# Minibinder mutations against a Streptomycetaceae STAS domain-containing protein

The target is a STAS domain-containing protein from Streptomycetaceae.

Target sequence: MTSTPRPDTAAETTAAGENRLHIPLHGDLDHENADTLVRDVTARLAARPGASDLRLDCAGLGHIDSMGLSALLMIHRHARAARVRLHLDDRPAHLERLLRLTGTLDHLTGQGGTQRGTEASQAEAPTDGPS

Starting minibinder sequence: DFNLKAFYKDPENAKLVDEIFERVLEGDEDEVIEEYKEEDIKLFIKGLKGFIKKFGEEPKLVKKLKKLIKKFKRILKRLKKLQ

Predicted structure:
């Protein structure tokens, strides 16, 4: 007896794909569209509070300038606030060079890895400060 | 549409951007010339000018951005001589 032991929904896409938000980037990223991209990504993050990863597919990305970099920094900030890891997939050479020039590659991709674990986060503020 | 001023009013965001630009200011010009092409430098300068247009109300940031532009214009002249 070979029953079909496949829980339909779970086995089919149990991959992290359900917790991933994938956004392809196309065209140039500059002063004309940087704000729109940040807004769109932020809205998608808010709509998927269970997401653990945000993947920006950069393969179709055209030219990017320093305004485009600020958009990526903003996206990273929003993802981090939502506890979502940002990935910049298939980065074209122009993006690689900009990220290296500005020293932001590790910040945006999280490749730094090792954190000093001074994680003595103040437990909270039971000192109900006078404010 | 999106308000970039609000982003830079947050002290943590402003500090992050300041640290990024400070790192670039402190970078070795010879390394930049060896690793980057003229078009990369032109795009970076163009972006810095765009930052100044949008954030002209932030005098400390603008002053640093002008230093960056001056540094990278010098780098661009050196790269053009190598053609």
């Amino acid at each position: 007896m070979t029953s079909t032991p496949r829980p339909d929904t779970a086995a089919e896409t149990t991959a992290a794909g359900e917790n991933r938000l994938h956004i392809p980037l196309h065209g140039d990223l500059d002063h004309e569209n940087a704000d729109t991209l940040v807004r769109d990504v932020t809205a998608r993050l808010a709509a998927r509070p269970g997401a653990s990863d945000l993947r920006l597919d950069c393969a179709g990305l055209g030219h990017i300038d320093s305004m485009g970099l600020s958009a990526l920094l903003m996206i990273h900030r929003h993802a981090r606030a939502a506890r979502v890891r940002l990935h910049l997939d298939d980065r074209p050479a122009h993006l690689e060079r900009l990220l290296r020039l500005t020293g932001t590659l590790d910040h945006l991709t999280g490749q730094g890895g090792t954190q000093r674990g001074t994680e003595a986060s103040q437990a909270e503020a039971p000192t109900d400060g006078p404010s | 549409d999106f308000n970039l001023k609000a982003f830079y009013k947050d002290p943590e965001n402003a500090k992050l951007v300041d640290e990024i630009f400070e790192r670039v200011l402190e970078g070795d010009e010879d390394e930049v010339i060896e690793e980057y092409k003229e078009e990369d430098i032109k795009l970076f300068i163009k972006g810095l000018k765009g930052f100044i247009k949008k954030f002209g109300e932030e005098p400390k940031l603008v002053k640093k951005l002008k230093k960056l532009i001056k540094k990278f214009k010098r780098i661009l002249k050196r790269l053009k001589k190598l053609q």

Every structure here, and every gain, loss or lack of effect, is estimated by computation rather than measured.

## 1. L48→Y

L48→Y underperforms the starting design in silico. Binder L48, in helix 4, only grazes target S66, so tyrosine's larger ring may not fit there. The mutant has no reliable pose to confirm this, and the starting design remains the current lead.

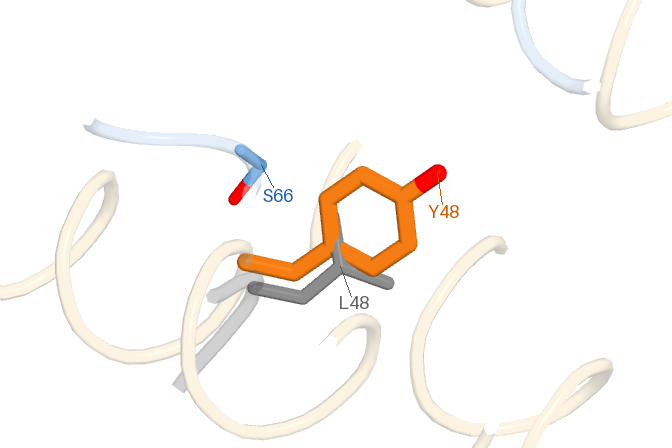
L48→Y near target S66, with the old side chain in gray, the new one in orange and the target in blue. Dashes in these pictures mark polar contacts in a single prediction; the description keeps to bonds found in a majority of the models.

## 2. R23→I/Y36→F/K54→E

R23→I/Y36→F/K54→E is predicted to bind worse. In the current lead, R23 and Y36 hydrogen-bond to the backbone of target G103 and L101, respectively, and K54 forms a salt bridge with target D35. The mutations remove both side-chain donors and reverse the lysine's charge. Any of these could matter, but the mutant's placement is too uncertain to tell.

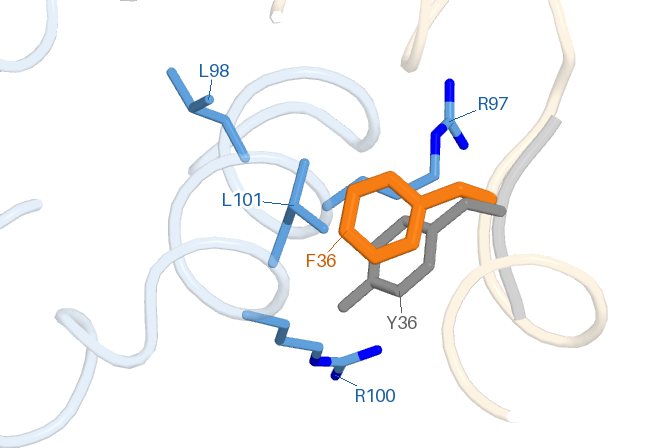
Y36→F overlaid on the earlier pose, with target R97, L98, R100 and L101.

## 3. L4→Y/E12→W

L4→Y/E12→W is computed to be unfavorable. Binder L4 rests against target M67, and E12 pairs with target R77. Tryptophan cannot keep that salt bridge, and tyrosine may crowd the methionine, though no dependable pose emerges to show either effect.

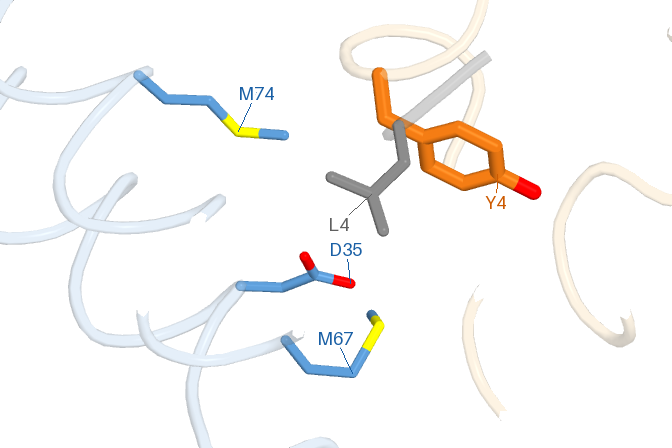
L4→Y superimposed on the earlier pose, beside target D35, M67 and M74.

## 4. R23→H

R23→H is predicted to be harmless but brings no clear gain, so it is not kept. This helix 2 position trades its hydrogen bond to the target G103 backbone for packing against T102 and G103. The bond appears dispensable, at least when a ring supplies other contact.

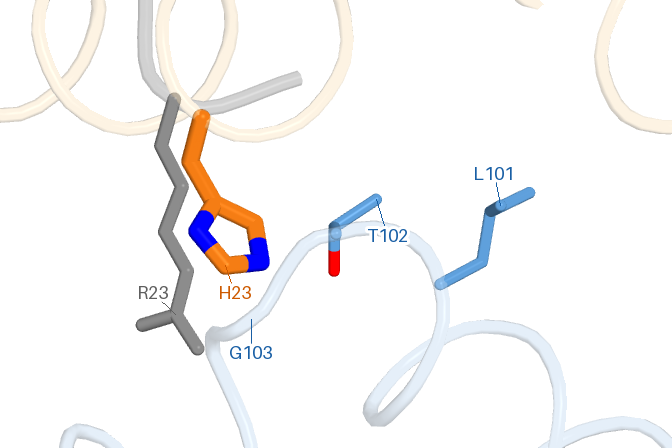
R23→H with target L101, T102 and G103.

## 5. Y8→T/R23→N/F44→S

Y8→T/R23→N/F44→S is predicted to bind more weakly, and its pose is unresolved. Binder Y8 has only marginal contact with target S70, R23 bonds to target G103, and F44 lies against target L101 and T102. All three side chains shrink. Losing the hydrophobic F44 ring is a plausible cause, but this mutant does not isolate it.

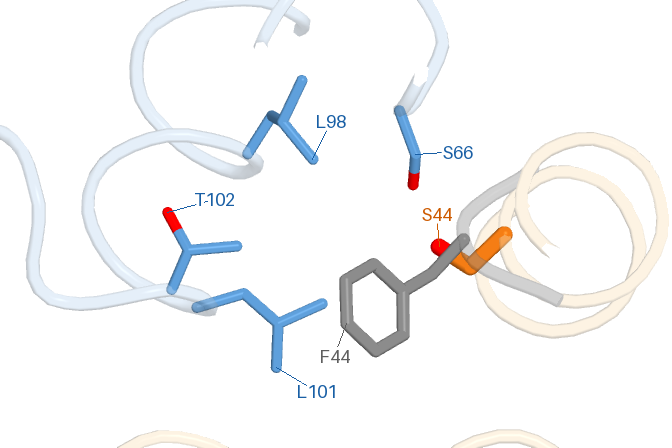
F44→S laid over the earlier pose, with target S66, L98, L101 and T102.

## 6. Y36→H

Y36→H outperforms the current lead in silico and replaces it. In the loop before binder helix 4, tyrosine contacts target R97, R100 and L101 and hydrogen-bonds to the L101 backbone. Histidine keeps only the packing on R97 and L101. The smaller ring may sit more comfortably, but the contacts alone do not explain the gain.

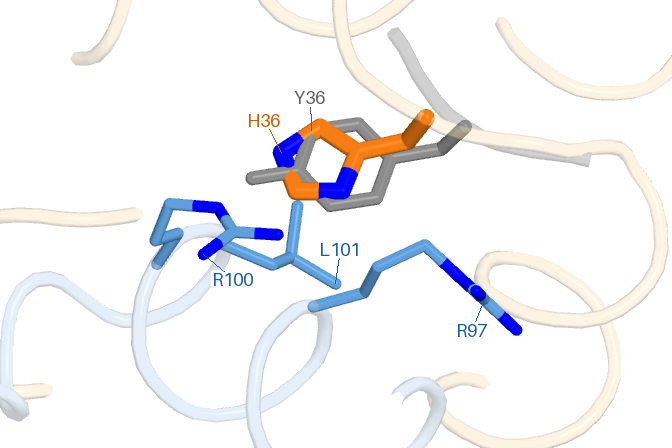
Y36→H beside target R97, R100 and L101.

## 7. F44→E

F44→E is predicted to be harmful. The helix 4 phenylalanine covers target L98, L101 and T102, whereas glutamate retains only L101 and hydrogen-bonds to S66. Binder R23 gains a bond to target G103, but L4 loses its backbone bond to target D35, and F51 leaves target S66 and S70. New polar contacts apparently cannot compensate for putting a charge against this hydrophobic patch.

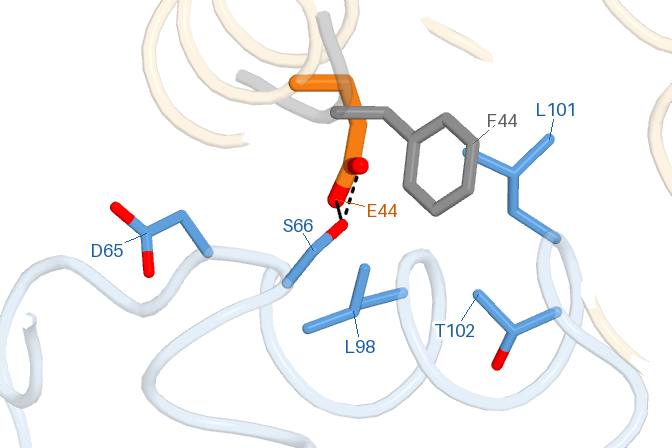
F44→E among target D65, S66, L98, L101 and T102.

## 8. F2→S/N3→P/D18→N

F2→S/N3→P/D18→N is predicted to bind more tightly and becomes the current lead. Binder F2 lies against target V38, R39 and H78, while its serine replacement hydrogen-bonds to D35. At the start of helix 1, P3 keeps the asparagine's contact with target D35 and adds V38 and R39. Proline often suits a helix's first turn, and here it seems to take over part of the phenylalanine's role. Position 18 has no lasting target contact in either form, and the individual contributions are unknown.

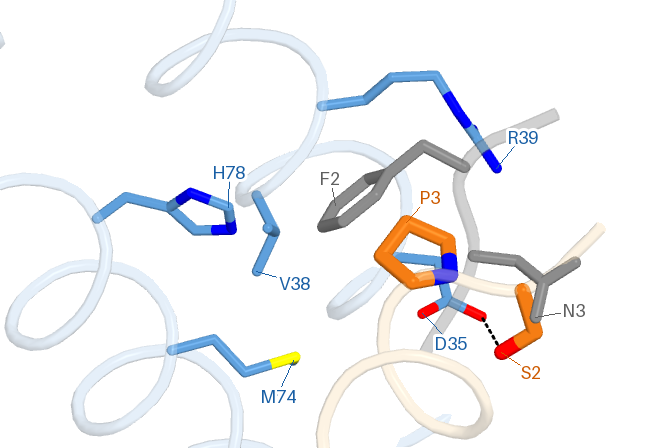
N3→P and F2→S with target D35, V38, R39, M74 and H78.

## 9. F7→L/E39→V

F7→L/E39→V is predicted to bind far worse, and the binder adopts a different pose. F7 in helix 1 packs against target L73 and M74, and E39 in helix 4 hydrogen-bonds to target H63. Neither replacement holds a stable contact. Leucine may lack the reach and valine cannot make the bond, so two separate anchors seem to go at once.

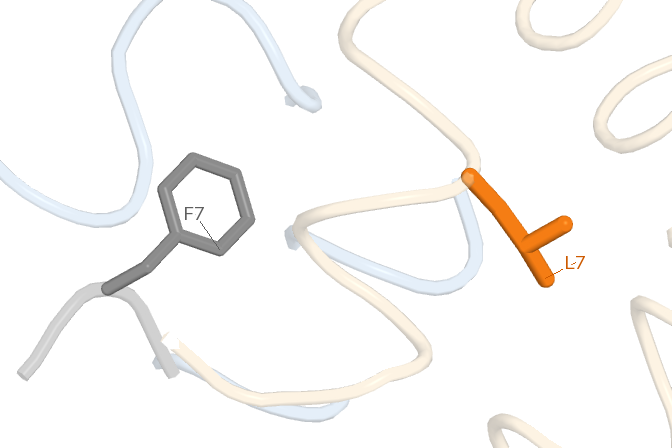
F7→L with the old binder laid onto the new pose and no target residue near enough to draw.

## 10. F44→K/K54→I/F72→Y

F44→K/K54→I/F72→Y underperforms by a wide margin in silico and yields no trustworthy pose. Binder F44 and F72 both contact target L101, and the mutations bring a charge and a hydroxyl to that nonpolar surface. Isoleucine also removes the salt bridge from K54 to target D35. The result agrees with F44→E, though the blame cannot be divided.

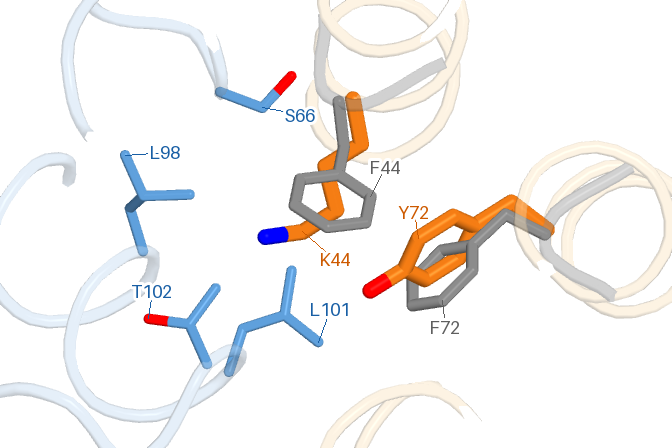
F44→K and F72→Y overlaid on the earlier pose, with target S66, L98, L101 and T102.

## 11. S2→R/L16→H/R23→E

S2→R/L16→H/R23→E is computed to be unfavorable. Arginine gives up the serine's hydrogen bond to target D35 and only brushes D35 and R39, the latter a like charge. Glutamate at binder position 23 loses the faint contact with target T102 and G103. H16 engages target H107 more fully than leucine does, and P3 reaches target M74, but these additions apparently fall short of the losses.

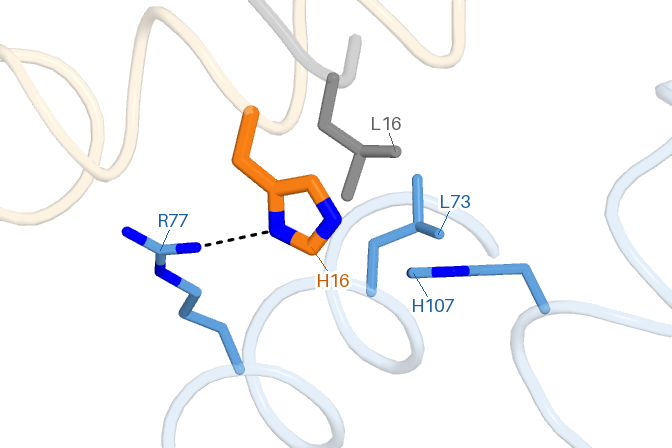
L16→H near target L73, R77 and H107.

## 12. D1→Q/G27→V/L43→T

D1→Q/G27→V/L43→T is predicted to bind far more tightly and is carried forward. Position 1 keeps its backbone hydrogen bond to target R39. Valine gives loop position 27 a new contact with target L101, which binder V24 also gains as V32 withdraws. In helix 4, position 43 shifts from target H63 to D65, a polar neighbor suited to threonine, and D40 stops packing on target R97. Better hydrophobic cover of L101 is an appealing explanation, but no mutation is tested alone.

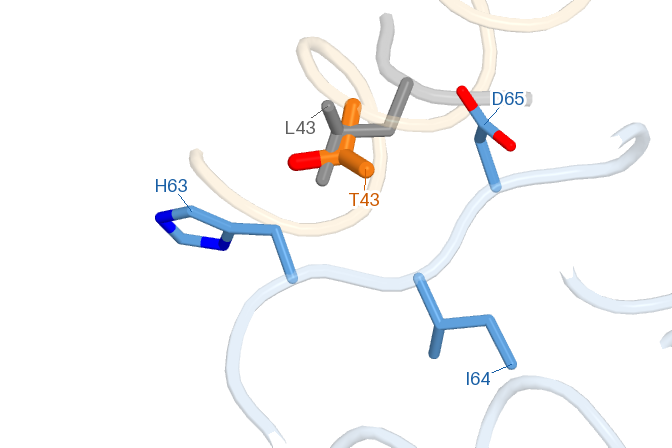
L43→T beside target H63, I64 and D65.

## 13. G56→P

G56→P is predicted to be helpful, making this mutant the current lead. Neither residue steadily contacts the target, and neighboring binder F55 loses its contact with target M67. The interface therefore does not explain the gain, although proline may stiffen the loop after helix 4.

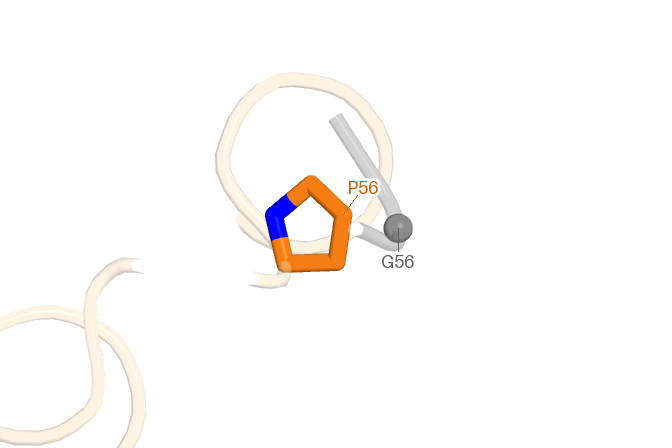
G56→P, with no target residue close enough to be shown.

## 14. I20→L/V24→M/K37→E

I20→L/V24→M/K37→E is predicted to bind much more weakly. In helix 2, position 20 keeps target T102 and T104 but exchanges L73 for L69, while position 24 keeps T102 and loses L101. Binder F72 also loses target L101, though F7 gains target R77. Position 37 only skims target R97 with either charge. The losses suggest that side-chain shape matters here as well as hydrophobicity.

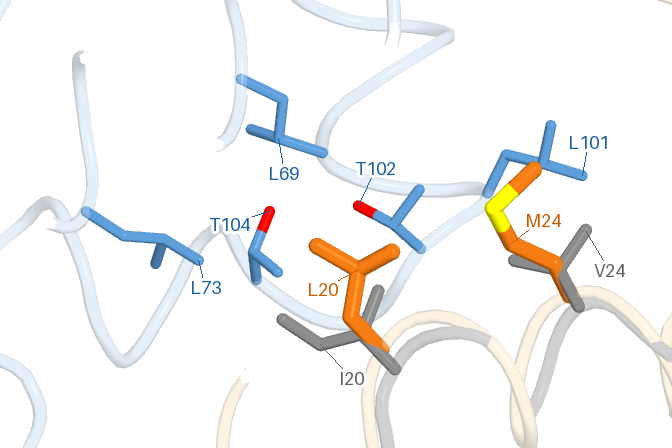
I20→L and V24→M with target L69, L73, L101, T102 and T104.

## 15. D30→K/G50→A

D30→K/G50→A is computed to be favorable, and both mutations are kept. Position 30, in helix 3, has no persistent target contact before or after. G50 lightly touches target M67, whereas alanine packs against H31, and binder F7 gains target R77. The added methyl may fill a small gap and stabilize helix 4, though the charge reversal could also contribute.

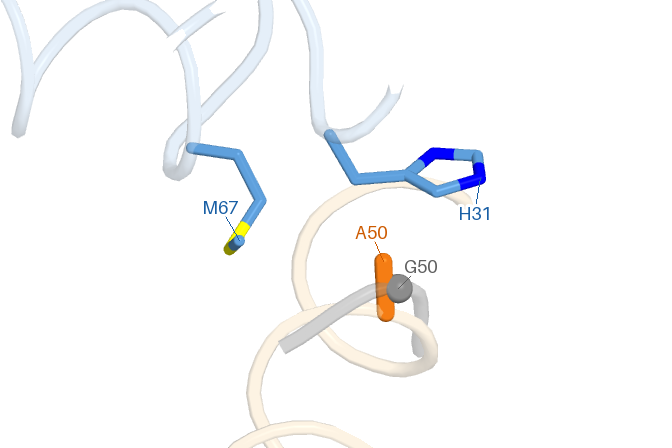
G50→A with target H31 and M67.

## 16. L4→P

L4→P is predicted to be very harmful. Leucine packs against target M67, S70 and M74, and its backbone hydrogen-bonds to D35. Proline has no amide hydrogen to donate and is left just grazing D35. The binder's whole N-terminus appears to loosen: Q1 and S2 lose their bonds to target R39 and D35, and P3 loses target V38.

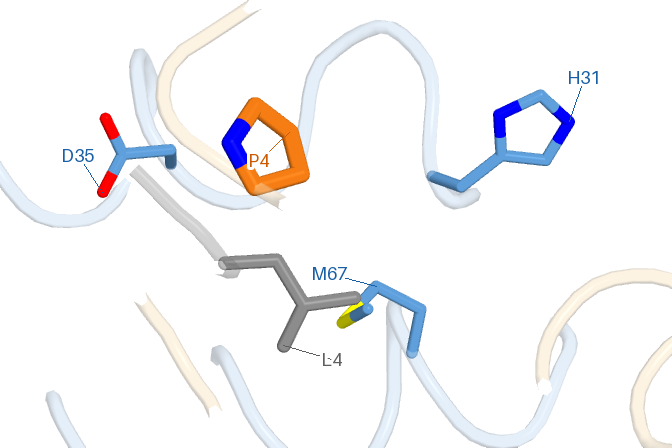
L4→P with the old binder superimposed on the new pose, near target H31, D35 and M67.

## 17. L4→Q/D40→Q/T43→N

L4→Q/D40→Q/T43→N underperforms the current lead in silico. Binder Q4 still contacts target M67 and M74 and hydrogen-bonds to S70 and the M67 backbone, but lacks leucine's bond to D35. Q40 replaces the salt bridge to target R97 with a hydrogen bond and touches H94. Position 43 moves from target D65 to H63, while binder E39 and K37 lose packing on target H63 and R97, respectively. The new hydrogen bonds seem a poor exchange for a nonpolar side chain and a charge pair.

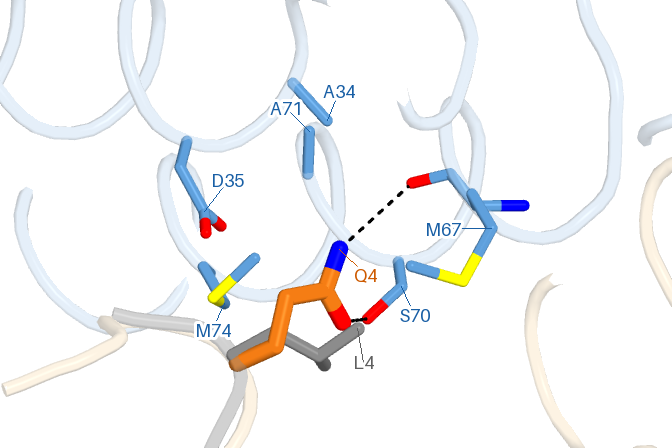
L4→Q among target A34, D35, M67, S70, A71 and M74.

## The final design and what the target favors

The best design overall is mutant 15, which carries D1→Q/F2→S/N3→P/D18→N/G27→V/D30→K/Y36→H/L43→T/G50→A/G56→P. It is predicted to bind far better than the starting design, and its interface is modelled with confidence.

Final sequence: QSPLKAFYKDPENAKLVNEIFERVLEVDEKEVIEEHKEEDIKTFIKGLKAFIKKFPEEPKLVKKLKKLIKKFKRILKRLKKLQ

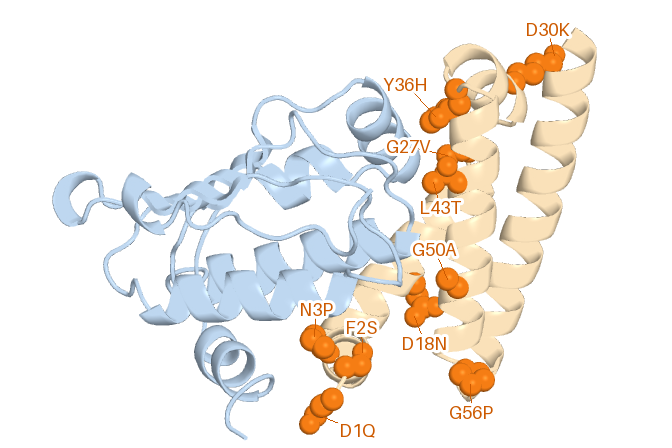
The final complex, with the target in pale blue, the binder in pale orange and side chains that differ from the start as orange spheres.

The predictions favor hydrophobic cover of two target surfaces. Around target L98, L101 and T102, the binder uses aromatic F44 and F72, branched I20, V24 and V27, and the compact ring of H36. Across target M67, L73 and M74, it uses L4, F7 and F51, with I20 reaching both surfaces.

Polar contacts border these patches. Target D35 pairs with binder S2, the L4 backbone and positively charged K54, while target R97 and H63 pair with acidic D40 and E39. The modelled gains also include small residues at binder positions 43 and 50 and proline at 3 and 56.

The predictions most directly disfavor a charge at binder position 44, proline at 4 and tyrosine at 48. Combined mutants also argue against shrinking F7, reshaping I20 and V24, or giving up the salt bridges, though none of those changes is isolated.